User: Which surface of Major exported protein does this 92-residue minibinder cover?

Target: MAGYIFFDAIPGESTDSEHKNWINLLSVSEAISRMVQRGKSGSSRNVQSAVFDDLVCVKELDKSSPKIIESVASGKVHPVVKLDLCQSLGDKGKRLPYFQFELKNVIVTSYSFSAAVDDDGTVPTESFGMNFEEAKWTYNQYGKDGSNQGKVEATWKVEEGTT

Starting binder: SRHAALLEMKLREFTYLGRIALRIVAKQTGLMPEFERFFREYKRELERELRRIVRENPGASRREVREKLDEAGEELIDRKTGEVREEARRRQ

Predicted starting complex, target first:
């Protein structure tokens, strides 16, 4: 599965014919966290419910990295962000969209960089998190010949957790 | 192991994607009360299959292992969502 993400303001380095200049992704996952509010009086901490709405993307360093960092620092709202997760089908080798996300009013919430030496050598990667107000998910099922055998869509509006 | 970081990354990814797909299909088929069971079964099979792939391919490149993990996760989502649809048909 090959991942690509598109920010209008942040070009990447993809050479895929359908995703030229999109940002190449290694993986996509959900952030799971508990928000903690520290009490002023010391011993109490307020623990909120786990948050499951943010997306986390993992990528290798590329020309998008400075702009992603800038987006975290500024709190910029990106009106629309598109993310395609594609699969190869059979001998044709064409990568077809398997999952598609259209995210509305996206804020890049975090950035981290990691490089580690292991048995396979150093693999420099970075990750960034995103919060959004609305998502449209499309799940496409393809036959072995590349024909679309089913399309499932859902729209989700993220209700803001309040204190 | 040689591919442990890649395995954990792909387990997180397909846990998330499988949750989305199964929730959508369970809602469409009227089986939302069964969603947590469908997801638990999916997650158990996902962990078993992806760990098996890493264990059985210790000499493969990172790219080769990633491709196998992706193919297995994609196949599992398709199969498990199909099982949800099949169960819905049996209840009609």
């Amino acid at each position: 599965m090959a991942g690509y993400i598109f920010f209008d303001a942040i070009p990447g380095e993809s050479t895929d014919s359908e995703h030229k200049n999109w940002i190449n992704l290694l993986s996509v996952s959900e952030a799971i966290s508990r928000m903690v509010q520290r009490g002023k009086s010391g011993s109490s901490r307020n623990v909120q419910s786990a948050v499951f709405d943010d997306l986390v993307c993992v990528k290798e360093l590329d020309k998008s990295s400075p702009k992603i960092i800038e987006s975290v620092a500024s709190g910029k709202v990106h009106p629309v962000v598109k993310l395609d997760l594609c699969q190869s089908l059979g001998d044709k080798g064409k990568r077809l969209p398997y999952f598609q996300f259209e995210l509305k009013n996206v804020i890049v919430t975090s950035y981290s960089f990691s490089a580690a030496v292991d048995d396979d050598g150093t693999v420099p990667t970075e990750s960034f998190g995103m919060n959004f107000e609305e998502a449209k998910w499309t799940y496409n099922q393809y036959g072995k010949d590349g024909s679309n055998q089913g399309k499932v869509e859902a729209t989700w509006k993220v209700e803001e957790g309040t204190t | 192991s040689r591919h442990a970081a890649l395995l954990e990354m792909k387990l997180r990814e397909f846990t998330y994607l499988g949750r989305i797909a199964l929730r959508i299909v369970a809602k469409q088929t009227g089986l939302m009360p069964e969603f947590e069971r469908f997801f638990r079964e999916y997650k158990r099979e996902l962990e078993r299959e992806l760990r098996r792939i890493v264990r059985e391919n210790p000499g493969a490149s990172r790219r080769e292992v990633r491709e196998k993990l992706d193919e297995a996760g994609e196949e599992l989502i398709d199969r498990k969502t199909g099982e949800v649809r099949e169960e819905a048909r049996r209840r009609q």

Reply: It covers a face built mainly from beta strands, with aromatic, aliphatic and polar side chains, and reaches some nearby loops. The binder lays its first and third helices against this surface. All structures and binding outcomes here come from computation, not measurement. Each candidate is compared with the template, meaning the best design so far.

User: What does Asp78→Thr do in the binder's third helix?

Reply: Predicted affinity is about the same, so the starting design remains the template. Aspartate hydrogen-bonds to target Tyr139, while threonine only grazes that ring. Elsewhere, binder Glu13 gains a hydrogen bond to target Ser27.

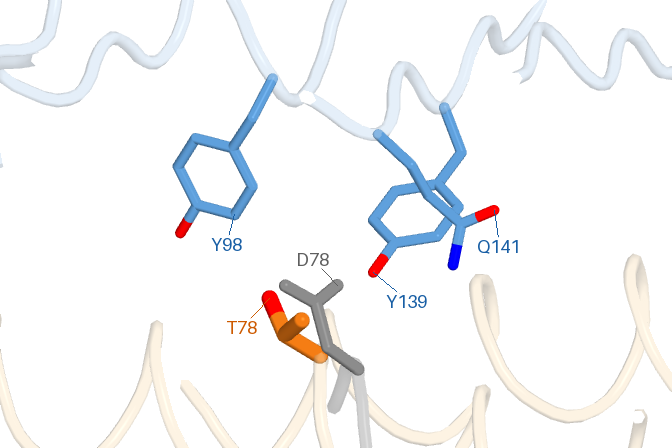
Asp78→Thr near target Tyr98, Tyr139 and Gln141, with the old side chain gray, the new one orange and target residues blue. Each close-up shows one of several predicted models, with close polar atoms joined by dashes; the text counts only contacts that most of the models share.

User: And Asp78→His?

Reply: Predicted affinity rises, and this candidate becomes the template. Histidine keeps the hydrogen bond to target Tyr139 and rests against both Tyr98 and Tyr139, although several binder contacts with target Met1 disappear. A polar ring may suit these tyrosines, but the contacts alone do not establish the cause.

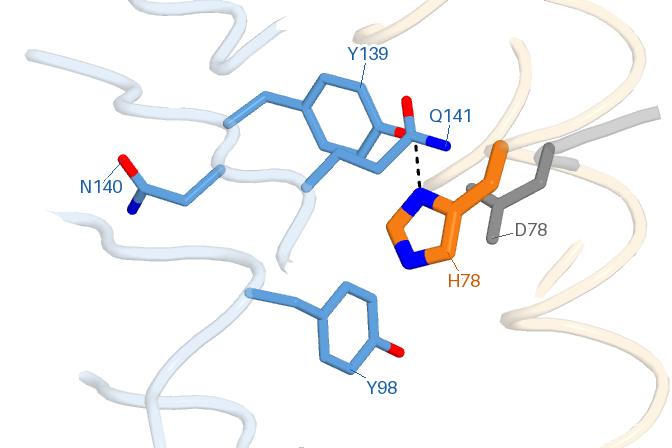
Asp78→His beside target Tyr98, Tyr139 and Gln141.

User: What about Ile77→Glu next door?

Reply: The modelled interface deteriorates sharply, and isoleucine stays. It lies against target Tyr139, whereas the glutamate candidate cannot be placed reliably, leaving its contacts unknown. Burying a charge against an aromatic surface is plausibly costly.

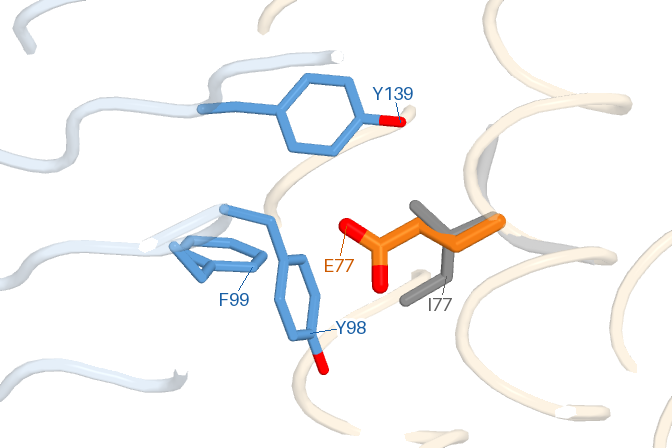
Ile77→Glu, overlaid on the earlier design's pose, near target Tyr98, Phe99 and Tyr139.

User: How does Phe14→Trp fare in the first helix?

Reply: It is disfavored by the calculation and dropped. Phenylalanine only brushes target Tyr98, while tryptophan presses against both Met1 and Tyr98. However, binder His78 loses its packing with target Tyr98 and its hydrogen bond to Tyr139, suggesting that the larger ring disturbs its neighbors.

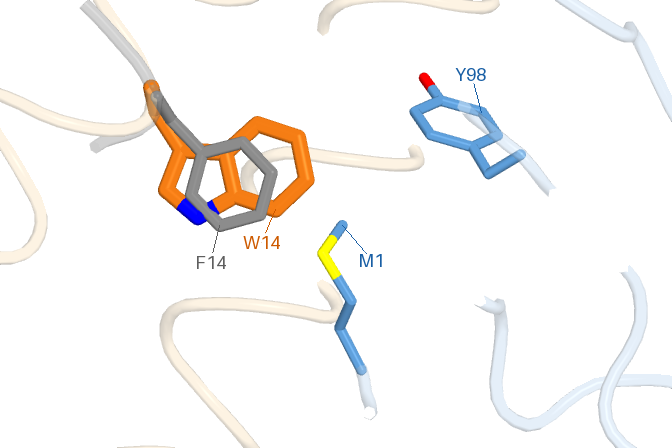
Phe14→Trp beside target Met1 and Tyr98.

User: What happens with Glu74→Trp?

Reply: Predicted affinity falls steeply, so the template is unchanged. This third-helix glutamate touches target Met1, Gln87 and Tyr98 and hydrogen-bonds to the side chain and backbone of Ser88. Tryptophan reaches target Phe99 but gives up Gln87 and both bonds. The site seems to suit a slender hydrogen-bond acceptor better than a bulky ring.

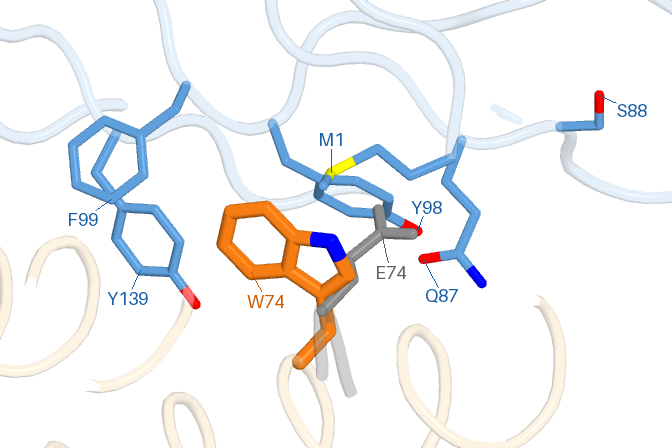
Glu74→Trp among target Met1, Gln87, Ser88, Tyr98 and Phe99.

User: And Glu13→His?

Reply: The modelled interface improves, and the replacement is carried forward. From the first helix, histidine preserves glutamate's contacts with target Ser27 and Val28, including the hydrogen bond to the Val28 backbone, and adds Met1 and Leu85. Binder Met9 also reaches target Leu26. The imidazole probably helps by satisfying the strand's backbone while covering nonpolar surface.

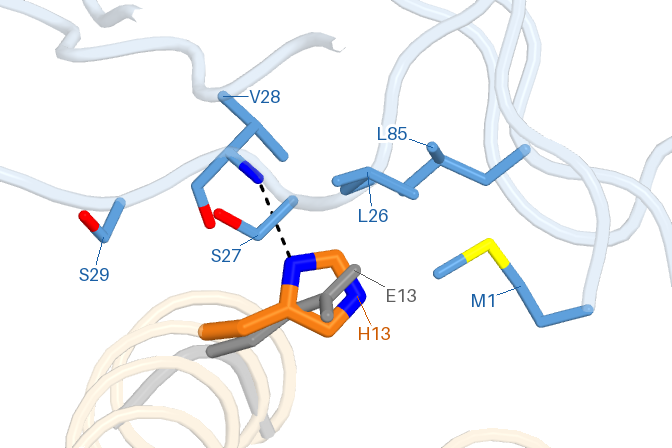
Glu13→His near target Met1, Ser27, Val28 and Leu85.

User: What does the adjacent Arg12→Ile do?

Reply: By the model, this candidate is much less likely to bind, and it is set aside. Arginine skims target Ser29 and Ile32, and isoleucine skims only Ser29. Binder His13 loses contact with target Leu85, but these small changes do not explain so large a drop.

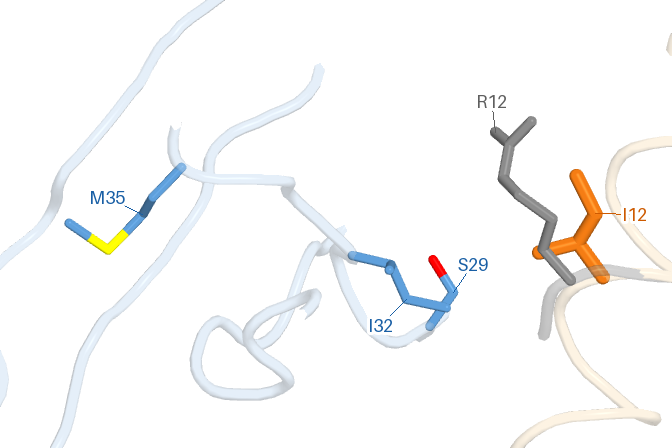
Arg12→Ile near target Ser29, Ile32 and Met35.

User: How about Arg19→Phe, further along that helix?

Reply: Predicted affinity holds roughly steady, so arginine remains. Its salt bridge with target Glu30 is exchanged for ring packing against Phe52, and binder Leu17's helical neighbor Ile20 loses contact with target Phe101. The gain and losses may cancel.

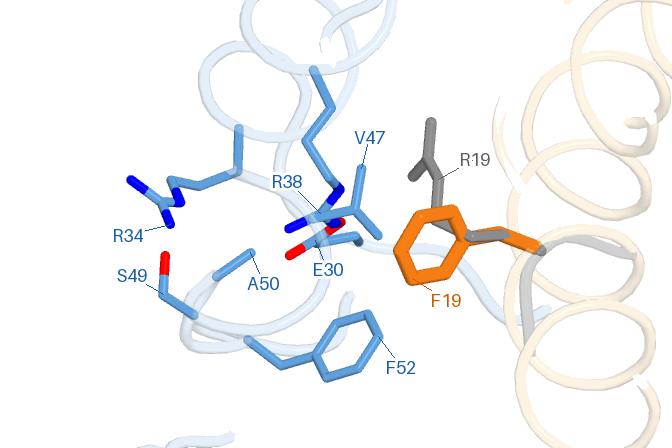
Arg19→Phe with nearby target residues including Glu30 and Phe52.

User: What comes of Ile24→Met?

Reply: Predicted affinity increases, giving a new template. Isoleucine, on the first helix, touches target Val152 and Ala154. Methionine keeps both and adds Trp137, Thr138, Tyr139 and Glu153, while binder Gln28 gains a hydrogen bond to the backbone of target Lys151. The longer, flexible side chain appears to help by spanning two strands.

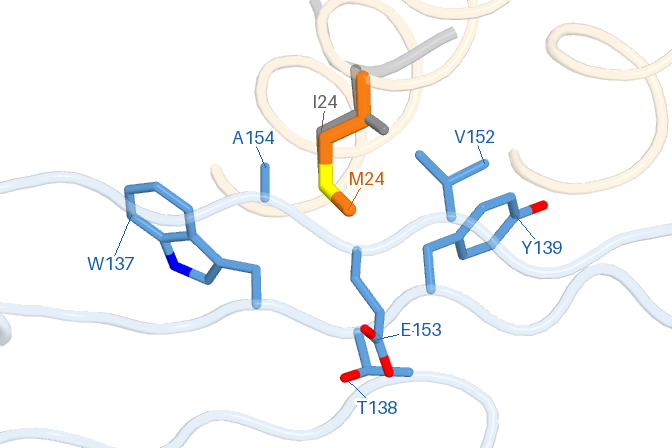
Ile24→Met against target Trp137, Tyr139, Val152 and Ala154.

User: And Arg62→Met in the third helix?

Reply: The calculation has no real preference, and the template keeps arginine. That residue has only glancing contact with target Asp120 and Thr122. Methionine settles against Asp120, with a hydrogen bond involving the backbone, but engaging this loop seems to add little.

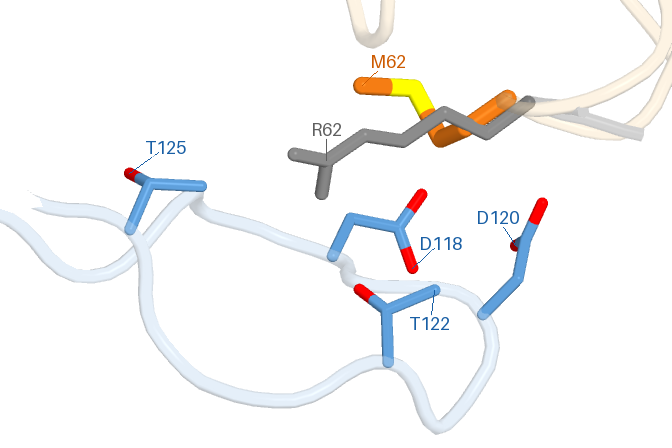
Arg62→Met near target Asp118, Asp120 and Thr122.

User: What does Met24→Ser do?

Reply: Predicted affinity decreases, so methionine is retained. Of its target partners, serine keeps only Val152. Binder His13 and His78 lose contacts too, although binder Thr81 gains a hydrogen bond to target Gln141. A short polar side chain probably leaves this largely nonpolar patch underfilled.

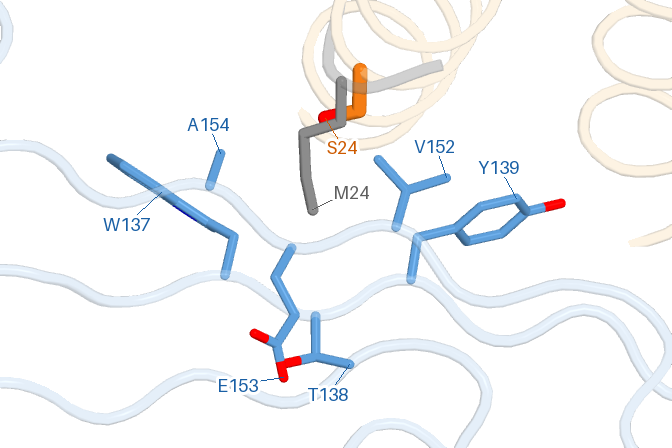
Met24→Ser facing target Trp137, Tyr139, Val152 and Ala154.

User: How does Ile20→Leu compare, one helical turn away?

Reply: It is favored by the calculation and joins the template. Isoleucine meets target Phe99 and Trp137, and leucine reaches Phe101 as well. Binder Met24 also gains contact with target Phe99. The two isomers are equal in size, so branching further from the backbone likely fits this aromatic cluster better.

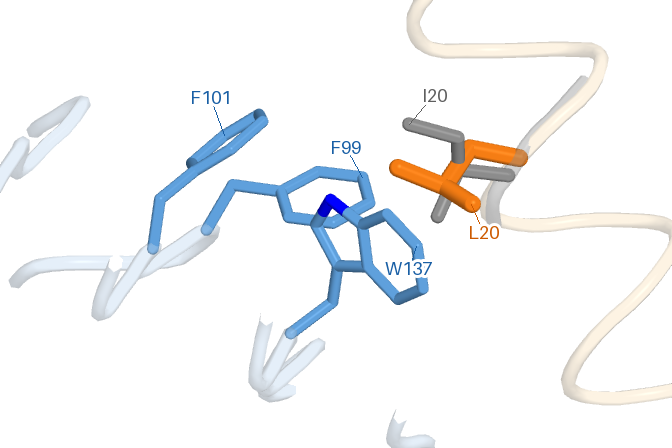
Ile20→Leu among target Phe99, Phe101 and Trp137.

User: What about Tyr16→Trp in the same helix?

Reply: Predicted affinity falls, and tyrosine stays. It lies across target Ser29, Glu30, Leu55 and Phe101, and tryptophan keeps these while adding Val28. Nearby, binder Leu17 trades target Phe101 for Tyr98, and binder Met24 trades target Ala154 for Tyr139. The extra bulk may nudge the helix into a poorer fit.

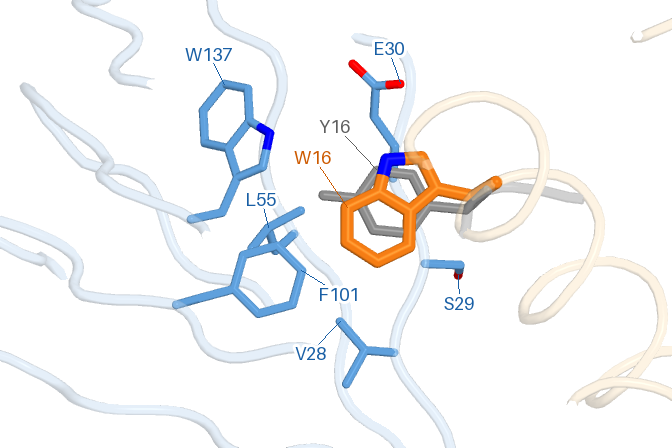
Tyr16→Trp over target Val28, Ser29, Glu30, Leu55 and Phe101.

User: And Arg12→Tyr?

Reply: The modelled interface is about as good as before, so the replacement is not adopted. Both side chains merely graze target Ser29, while binder His78 gains a backbone hydrogen bond with target Gln141. Arginine's charge therefore looks dispensable. Isoleucine's penalty here might reflect its beta branching, which helices accommodate less readily.

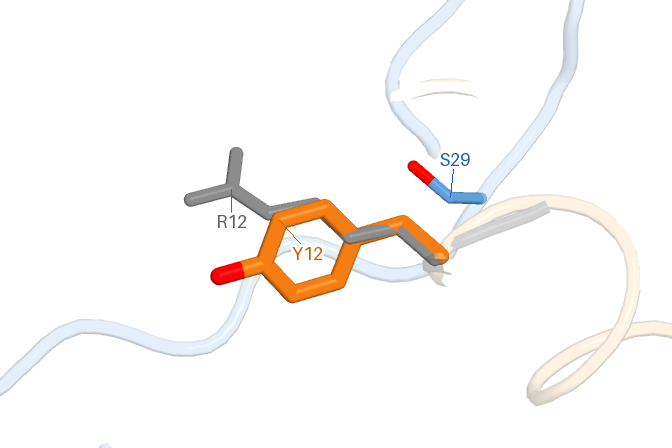
Arg12→Tyr beside target Ser29.

User: What is the effect of Gly82→Tyr?

Reply: Predicted affinity hardly moves, and glycine remains. At this third-helix position, either residue makes only marginal contact with target Gln141, so the added ring apparently finds little to cover.

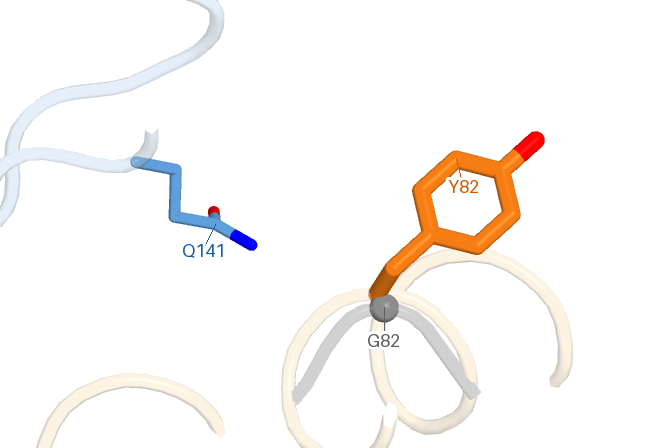
Gly82→Tyr beside target Gln141.

User: How does Tyr16→Asn fare?

Reply: It is strongly disfavored by the calculation and discarded. Asparagine touches only target Glu30, losing tyrosine's contacts with Ser29, Leu55 and Phe101. Binder Ala21 and Met24 also lose target Phe99, and binder Met9 loses target Leu26. With tryptophan apparently too large, asparagine seems too short and polar.

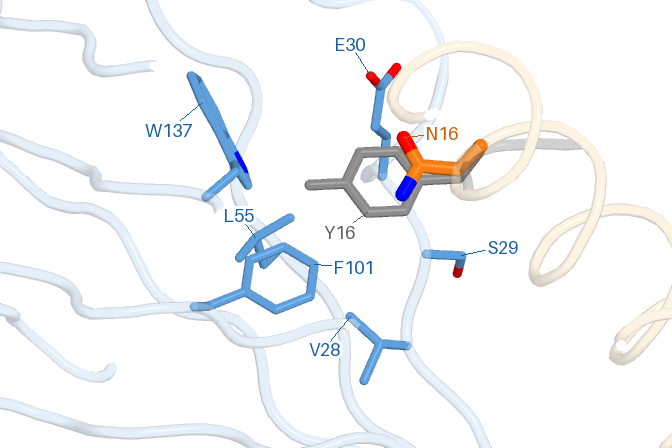
Tyr16→Asn over target Ser29, Glu30, Leu55 and Phe101.

User: And His78→Pro?

Reply: By the model, the candidate is about equally likely to bind, so histidine stays. Histidine hydrogen-bonds to target Gln87 and Tyr139 and lies against Tyr98 and Tyr139, whereas proline only brushes Gln87, Tyr139 and Gln141. A hydrogen bond to the backbone of target Met1 passes from binder Glu74 to Asp70. The contacts do not explain this tolerance, especially as proline usually strains a helix, and it cautions against treating histidine's bonds as essential.

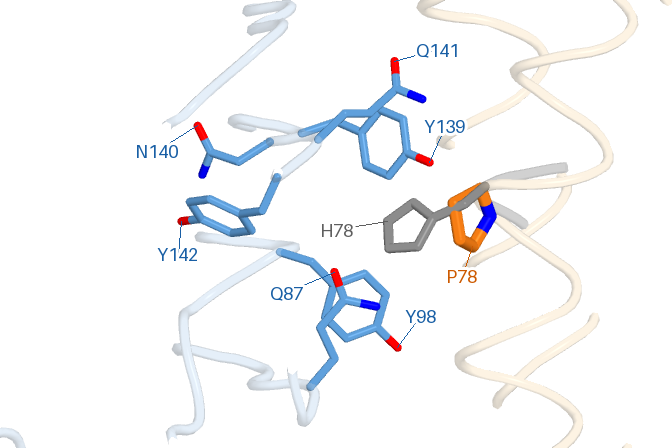
His78→Pro near target Gln87, Tyr98, Tyr139 and Gln141.

User: Which design ranks best overall?

Reply: The one carrying Glu13→His/Ile20→Leu/Ile24→Met/Asp78→His. Its predicted affinity is far higher than the starting binder's, and its interface is modelled with confidence.

Its sequence is: SRHAALLEMKLRHFTYLGRLALRMVAKQTGLMPEFERFFREYKRELERELRRIVRENPGASRREVREKLDEAGEELIHRKTGEVREEARRRQ

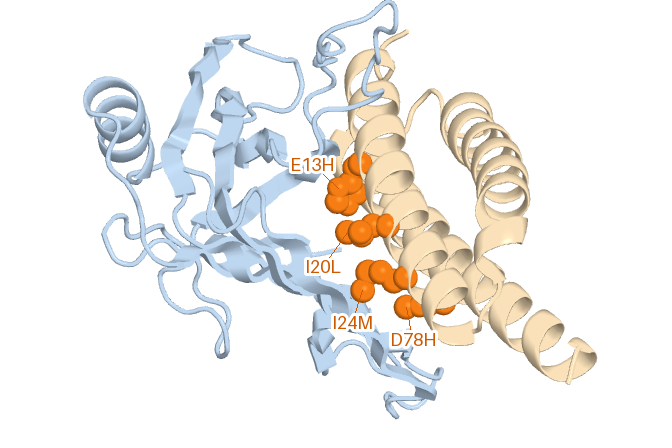
The whole complex, with the target pale blue, the binder pale orange and side chains that differ from the start as orange spheres.

User: What does this target want from a binder?

Reply: The predictions favor a first helix that fits closely over the target's hydrophobic strands. On the binder, that means a tyrosine-sized ring at 16 for target Leu55 and Phe101, leucine at 20 for target Phe99, Phe101 and Trp137, and a long, flexible nonpolar residue at 24 reaching from target Trp137 to Ala154. Binder Leu17 and Ala21 complete this core, though no candidate varies them. At its edge, binder His13 combines packing with a hydrogen bond to the target's backbone.

On the third helix, they favor a hydrogen-bonding glutamate at 74 and a nonpolar residue at 77 against target Tyr139. Histidine at 78 outranks aspartate, although proline does about as well. Binder positions 19, 62 and 82 appear indifferent to the replacements tried.

The calculation argues against a negative charge at 77, tryptophan at 14, 16 or 74, small polar residues at 16 or 24, and isoleucine at 12. Added contacts are best judged together with what neighboring residues lose.